The target was a phage head-tail connector protein from Eggerthellaceae, or possibly one domain of it: MELLDECRIAVRVASRSLDPELEMLIADAKRDMERVGVRPELLGDDAMDAMAKSAVVCFVKSHFGLDASPDERAFFEQSYRSHVAALLNSDANSASGGGAA

The starting binder was a 125-residue nanobody, numbered here sequentially along its chain: QVQLVETGGGLVQAGGSLRLSCAASGRTISGYNIAWFRQAPGTEREFVALISEFGSTLYADSVKGRFVISRDNDKNMAYLQMNSLKSEDTAIYYCGAQPYIYGIILGGDERVDYWGQGTQVTVSS

Co-folded model of the target and the binder:
Amino acid sequence: MELLDECRIAVRVASRSLDPELEMLIADAKRDMERVGVRPELLGDDAMDAMAKSAVVCFVKSHFGLDASPDERAFFEQSYRSHVAALLNSDANSASGGGAA
Amino acid sequence: QVQLVETGGGLVQAGGSLRLSCAASGRTISGYNIAWFRQAPGTEREFVALISEFGSTLYADSVKGRFVISRDNDKNMAYLQMNSLKSEDTAIYYCGAQPYIYGIILGGDERVDYWGQGTQVTVSS
């Protein structure tokens, strides 16, 4: 299942009419992960790391739509950050997580 | 709390270029999506372009390939580069800021918490 399809299911949207919003959230999650040191190789469309994919889904759930409660958004925001922290420390991110600046 | 001021409007010949600036004060635009809208007399306000907190962009079909939105968080600025201007681009242009925590509201002005006063762009034929 493609990442866009997973995100659409996760936020309970049946229509493809909101795909531009979902695509922007997916791109923003990847930009944020790269900014903090996640290797681009883990974020590629064809070979995306499974924890990175889960992180993107959490990011989307924390930011998509107006009907999610503040508690749900906070839960998925925290879950996103936990996934990103685990990625940064993983062997898959082996270039030593971008070193200290 | 955030105050936005648009500059760079004016009179320009069709086919010309103009660069609008959106200067923020009161607090940083980090944490906000910045969007440009425009309104001509007798019409509804129309979405032009958006740049997310993280740099992703979206454009209205009428301006794709001609306009480029950008932001510089260090300078607390956002910009709209308008190229290949047409008479139908004549309008008052507004920048707006929406907190990222409200989600992305593409093509609509819902959840724009802060608006500038606008700058007039007039494209002569």

The site combined a helical stretch of the target, from Pro20 to Asp32, with Phe59, His63 and the loop that follows. The binder's CDR2 lay along the helix, hydrogen bonding to Asp28 and Arg31, while CDR3 reached from Pro20 and Met24 across to Leu66. All structures and binding changes described here were computed, not measured.

The first mutant, carrying Ser52→Tyr, Tyr100→Ser and Leu106→Ile, was predicted to lose a great deal of affinity. Both Ser52 and Tyr100 had donated hydrogen bonds to the target's Asp28, and Leu106 had rested on Pro20, Glu21 and Met24. No reliable binding mode emerged, and the three swaps could not be judged separately.

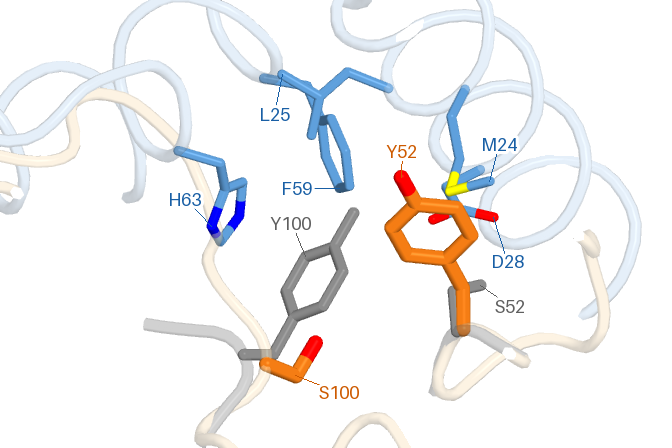
Tyr100→Ser and Ser52→Tyr laid onto the earlier pose near the target's Met24, Asp28 and His63, with old side chains gray, new ones orange and target residues blue. Throughout, dashed lines are the polar contacts of just the one model drawn; the discussion ignores those that don't recur across predictions.

What Tyr102→Arg did to predicted binding was improve it, and this became the best design so far. The contacts did not explain why. The tyrosine had only grazed the target's His63, Gly65 and Leu66, the arginine found no lasting partner, and the binder's Leu106 lost touch with Pro20.

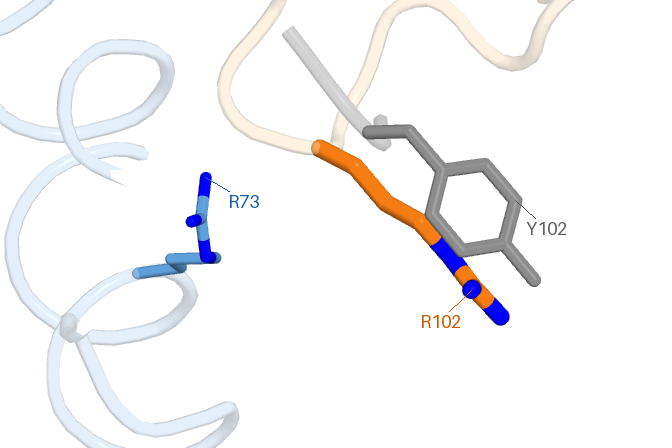
Tyr102→Arg, with the target's Arg73.

Ser52→Asn with Phe54→Leu made what was likely a far poorer binder than the best design so far. The serine had touched the target's Met24 and bonded to Asp28, while the phenyl ring had covered Asp28, Asp32 and Phe59. Leucine keeps the hydrophobicity but not the flat face, which may have mattered, although the complex was too uncertain to tell.

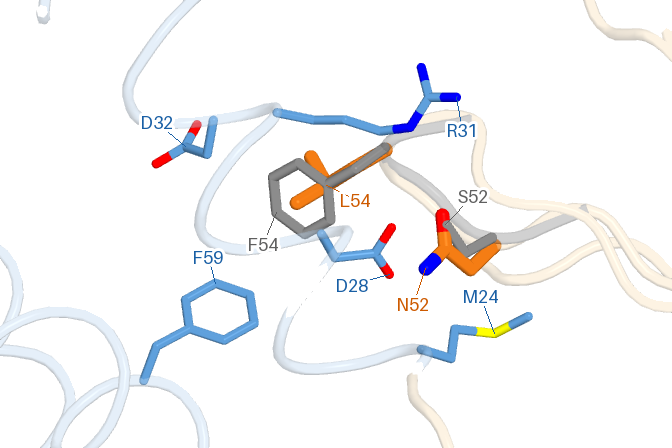
Phe54→Leu and Ser52→Asn laid onto the earlier pose, beside the target's Met24, Asp28, Asp32 and Phe59.

When Gly55→Glu, Ser56→Asn and Tyr100→Phe were made together, modelled recognition of the target deteriorated. The binder shifted, gaining a salt bridge from its Glu53 to the target's Arg35 but pulling Phe54 off Phe59. Glu55 found no stable partner, and Asn56 kept the serine's bond to Asp28 but not the one to Arg31. Phe100, lacking a hydroxyl, could only pack against Asp28. The thinner hydrogen bonding may have outweighed the gains.

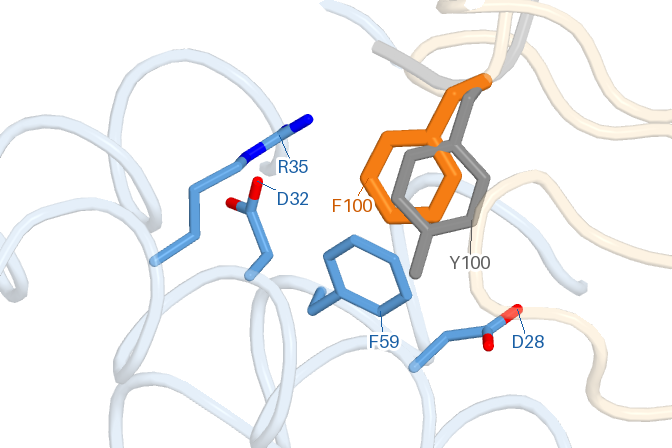
Tyr100→Phe, with the old binder laid onto the new pose, near the target's Asp28, Asp32, Arg35 and Phe59.

With Phe54→Asn, Gly55→Leu and Ser56→Asn in place, predicted binding fell steeply. These swaps rewrote the CDR2 turn that sat over the target's Asp28 and Arg31, removing its ring, its flexible glycine and its hydroxyl at once. The mutant could not be placed with any certainty.

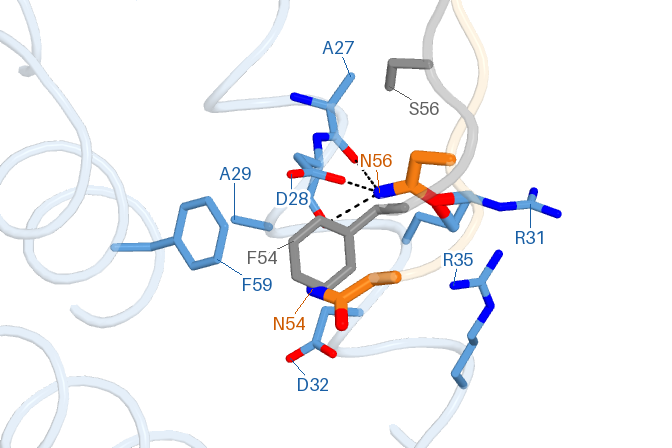
Phe54→Asn and Ser56→Asn, with the target's Asp28, Arg31, Asp32 and Phe59.

The mutant with Tyr100→Arg and Gly103→His lost affinity in the model. Arg100 gave up the tyrosine's bond to the target's Asp28 and lay against Arg73, where like charges probably repelled. His103 touched Leu18 and made a backbone hydrogen bond to Glu21, more than the glycine had done, but the binder's Ser56 came off Met24.

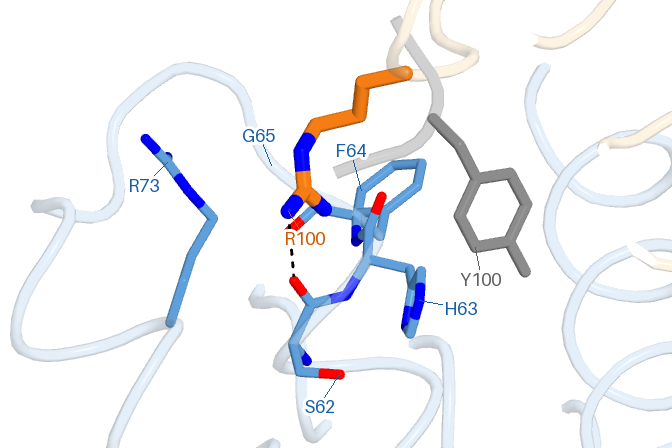
Tyr100→Arg, with the old binder laid onto the new pose, near the target's His63, Phe64 and Arg73.

The effect of Phe54→Asn alone was to reduce predicted binding sharply, leaving no credible pose. A small polar amide evidently could not stand in for a ring spread over the target's Asp28, Asp32 and Phe59. This swap would have been enough to account for the earlier triple mutant that contained it.

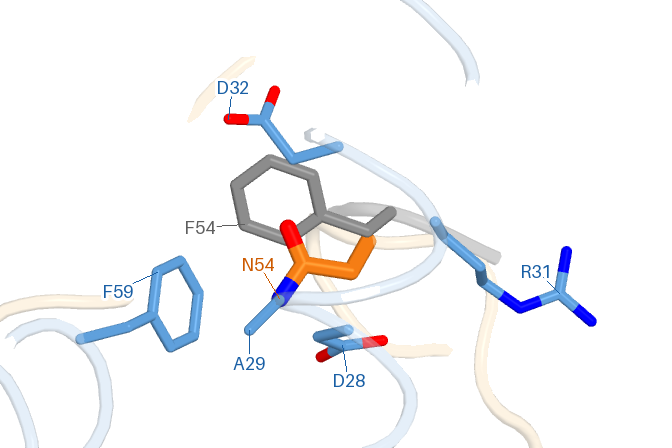
Phe54→Asn laid onto the earlier pose, beside the target's Asp28, Asp32 and Phe59.

Ser52→Gly, Phe54→Trp and Leu106→Gln together gave a likely better binder, and all three were carried forward. Trp54 kept the phenylalanine's packing, extended it to the target's Arg35, and bonded through its backbone to Asp28 and Arg31. Gly52 gave up the serine's bond, but the backbones of the binder's Glu53 and Gly55 now engaged Asp28. Gln106 left Glu21 and Met24 and merely brushed Ser17 and Leu18. Perhaps the larger ring and the vacated space let the turn settle closer, though no swap could be credited alone.

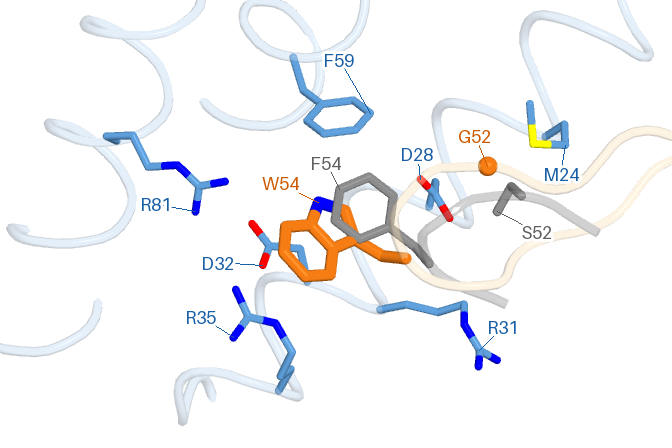
Phe54→Trp and Ser52→Gly, with the target's Asp28, Arg31, Asp32, Arg35 and Phe59.

Once Thr57→Val, Ile101→Leu and Arg102→Phe were introduced, predicted recognition deteriorated badly. The contacts offered little explanation. Position 57 still only skimmed the target's Met24, and Leu101 kept the main-chain bonds to His63 and Gly65 while adding packing on Met24. Phe102 retained the arginine's newly acquired contacts with Phe64 and Gly65 and also reached Leu18, Leu66 and Glu21. More hydrophobic contact did not mean a better prediction.

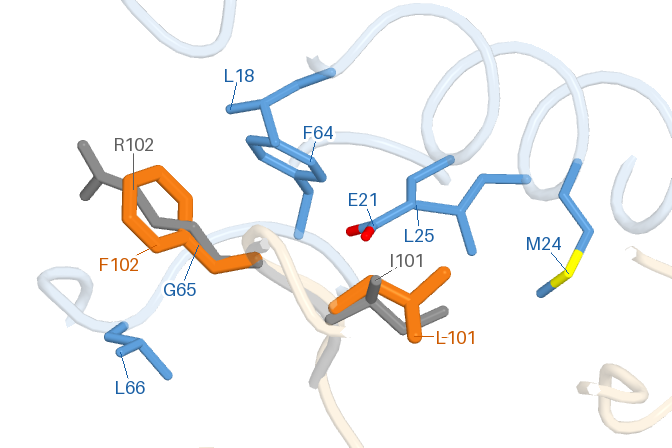
Ile101→Leu and Arg102→Phe, with the target's Leu18, Glu21, Leu25, Phe64 and Leu66.

With Tyr100→Phe and Gly103→Leu, computed binding dropped a long way and the pose became uncertain. In the best design so far, Tyr100 lay against the target's Ser62, His63 and Arg73, and the backbone of Gly103 bonded to Glu21. The leucine may have disturbed that turn, but the missing hydroxyl could not be excluded as a cause.

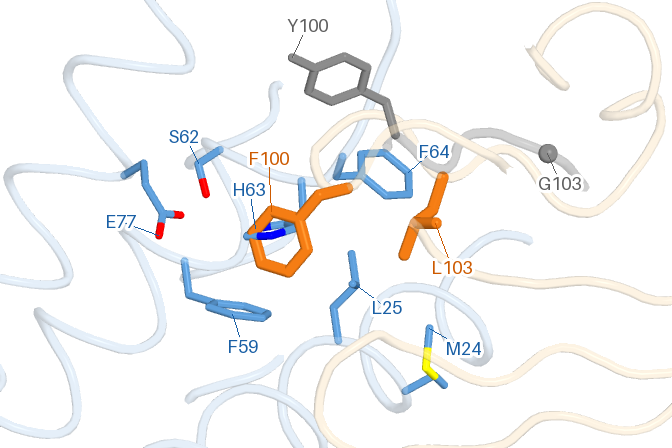
Tyr100→Phe and Gly103→Leu laid onto the earlier pose, near the target's Met24, Ser62, His63 and Phe64.

The mutant with Pro99→Leu and Tyr100→Lys gained predicted affinity and became the best design so far. Unlike proline, Leu99 has a backbone NH, and its main chain now bonded to the target's Arg73. Lys100 ran along Ser62 through Gly65 and Ala68, bonded to the backbone of Asp67 and formed a salt bridge with Glu72. Arginine here, in a different background, had met Arg73 instead, so where the charge landed probably mattered more than its mere presence.

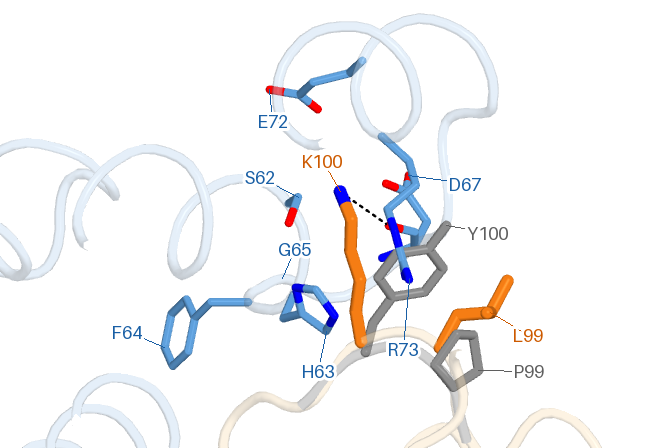
Tyr100→Lys and Pro99→Leu, with the target's His63, Asp67, Glu72 and Arg73.

What Gly55→Tyr and Arg102→Thr did to modelled binding was cut it severely, with no dependable pose. The backbone of Gly55 had bonded to the target's Asp28, and Arg102 had stretched over Leu18, Phe64, Gly65 and Leu66. Either crowding the CDR2 turn or shortening that long side chain could have been responsible.

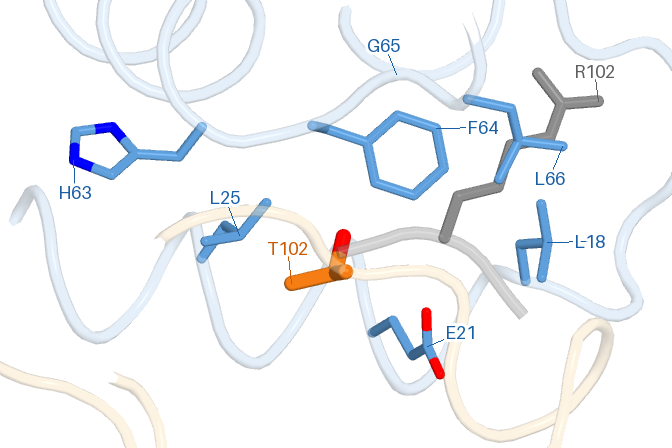
Arg102→Thr, with the target's Leu18, Phe64, Gly65 and Leu66.

Glu53→Asp, Ser56→Phe and Arg102→Trp yielded a probably much poorer binder, which could not be positioned reliably. Glu53 had engaged the target's Asp28 through its backbone, and Ser56 had nestled against Met24, Ala27 and Asp28, hydrogen bonding to the latter two. Phenylalanine has no hydroxyl and needs far more room, and tryptophan put a rigid ring where the arginine could bend.

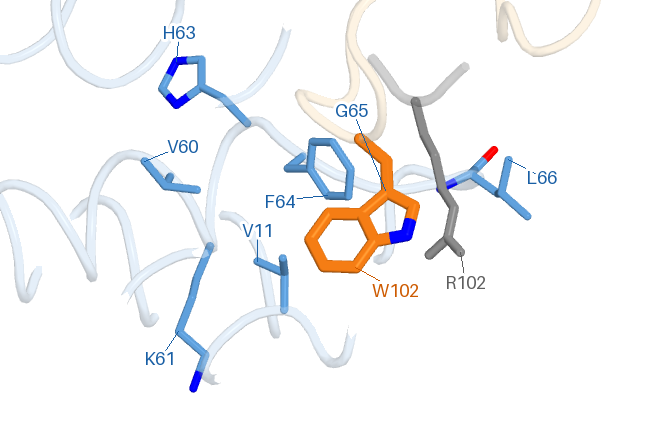
Arg102→Trp laid onto the earlier pose, near the target's His63, Phe64, Gly65 and Leu66.

When Ser56→Leu and Gly103→Lys were made, recognition was predicted to deteriorate greatly. No convincing complex formed. Both swaps added bulk where a small binder residue had bonded to the target helix, at Ala27 and Asp28 for the serine and Glu21 for the glycine.

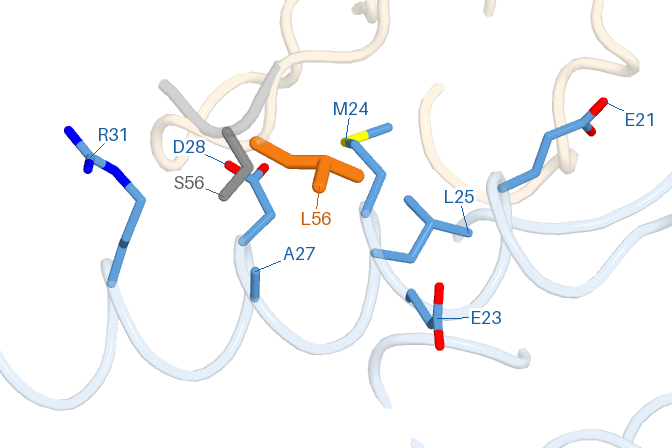
Ser56→Leu laid onto the earlier pose, beside the target's Met24, Ala27, Asp28 and Arg31.

With Ser56→Asn and Leu58→Phe in place, expected binding fell far, and the pose was again unresolved. Asparagine can hydrogen bond, but may have been too large for the serine's niche. Leu58 had rested on the target's Pro20 and Glu21, where a ring might equally have fitted poorly.

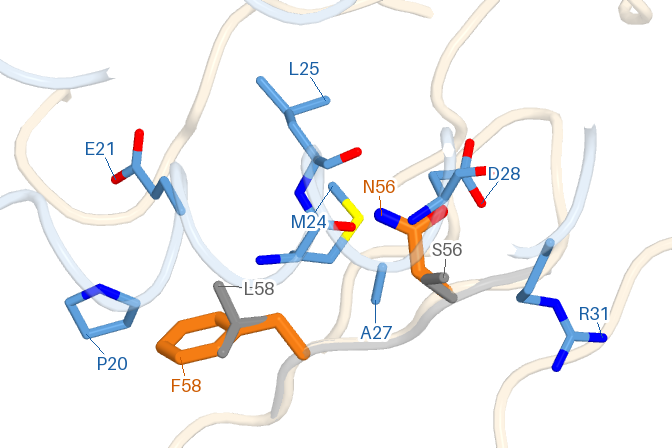
Ser56→Asn and Leu58→Phe laid onto the earlier pose, near the target's Pro20, Glu21, Ala27 and Asp28.

The Thr57→Phe mutant lost much of its predicted affinity and had no trustworthy pose. The threonine had made only glancing contact with the target's Met24, so lost contacts hardly explained this. The ring may have clashed or reshaped CDR2.

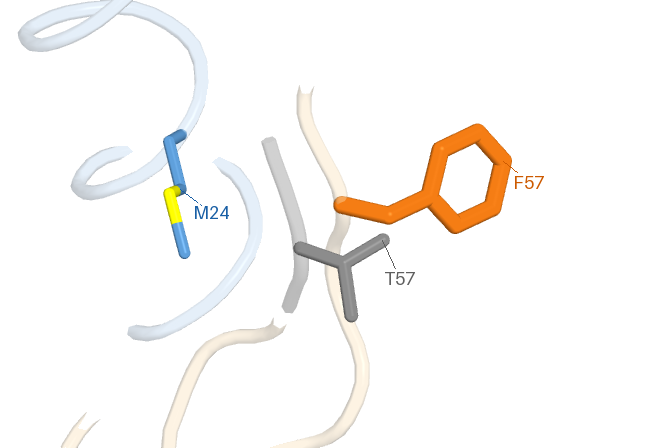
Thr57→Phe, with the target's Met24.

The best design overall carried Ser52→Gly, Phe54→Trp, Pro99→Leu, Tyr100→Lys, Tyr102→Arg and Leu106→Gln. It was predicted to bind far better than the start, with a confidently modelled interface: QVQLVETGGGLVQAGGSLRLSCAASGRTISGYNIAWFRQAPGTEREFVALIGEWGSTLYADSVKGRFVISRDNDKNMAYLQMNSLKSEDTAIYYCGAQLKIRGIIQGGDERVDYWGQGTQVTVSS

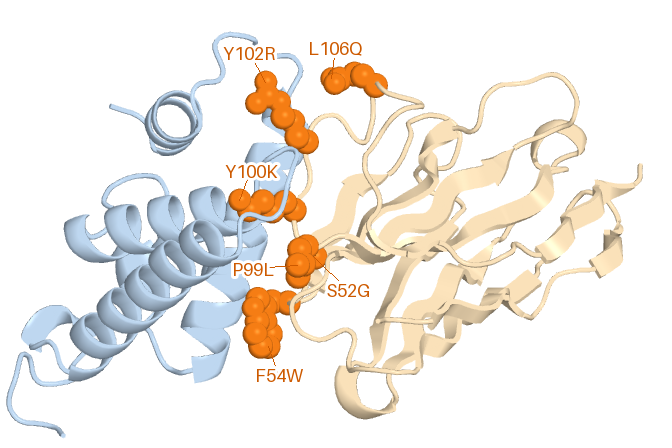
The final complex, with the target pale blue, the binder pale orange and side chains that differ from the start as orange spheres.

Against this target, the predictions favored a compact CDR2 turn wrapped around Asp28. That meant a large aromatic at binder position 54, covering the target's Asp32, Arg35 and Phe59, with glycines at 52 and 55 and serine at 56. In CDR3 they favored Leu99 paired with a lysine at 100 that reached the target's Glu72, and Ile101 with its backbone bonded to His63 and Gly65. They also favored arginine at 102 along the target's Phe64 to Leu66 loop, and Gly103 beginning a run of backbone bonds to Glu21.

The clearest things to avoid were asparagine at 54 and phenylalanine at 57, each of which weakened predicted binding on its own. Larger side chains at 55, 56 and 103, and a positive charge landing beside the target's Arg73, also fared poorly, although those were only seen alongside other swaps.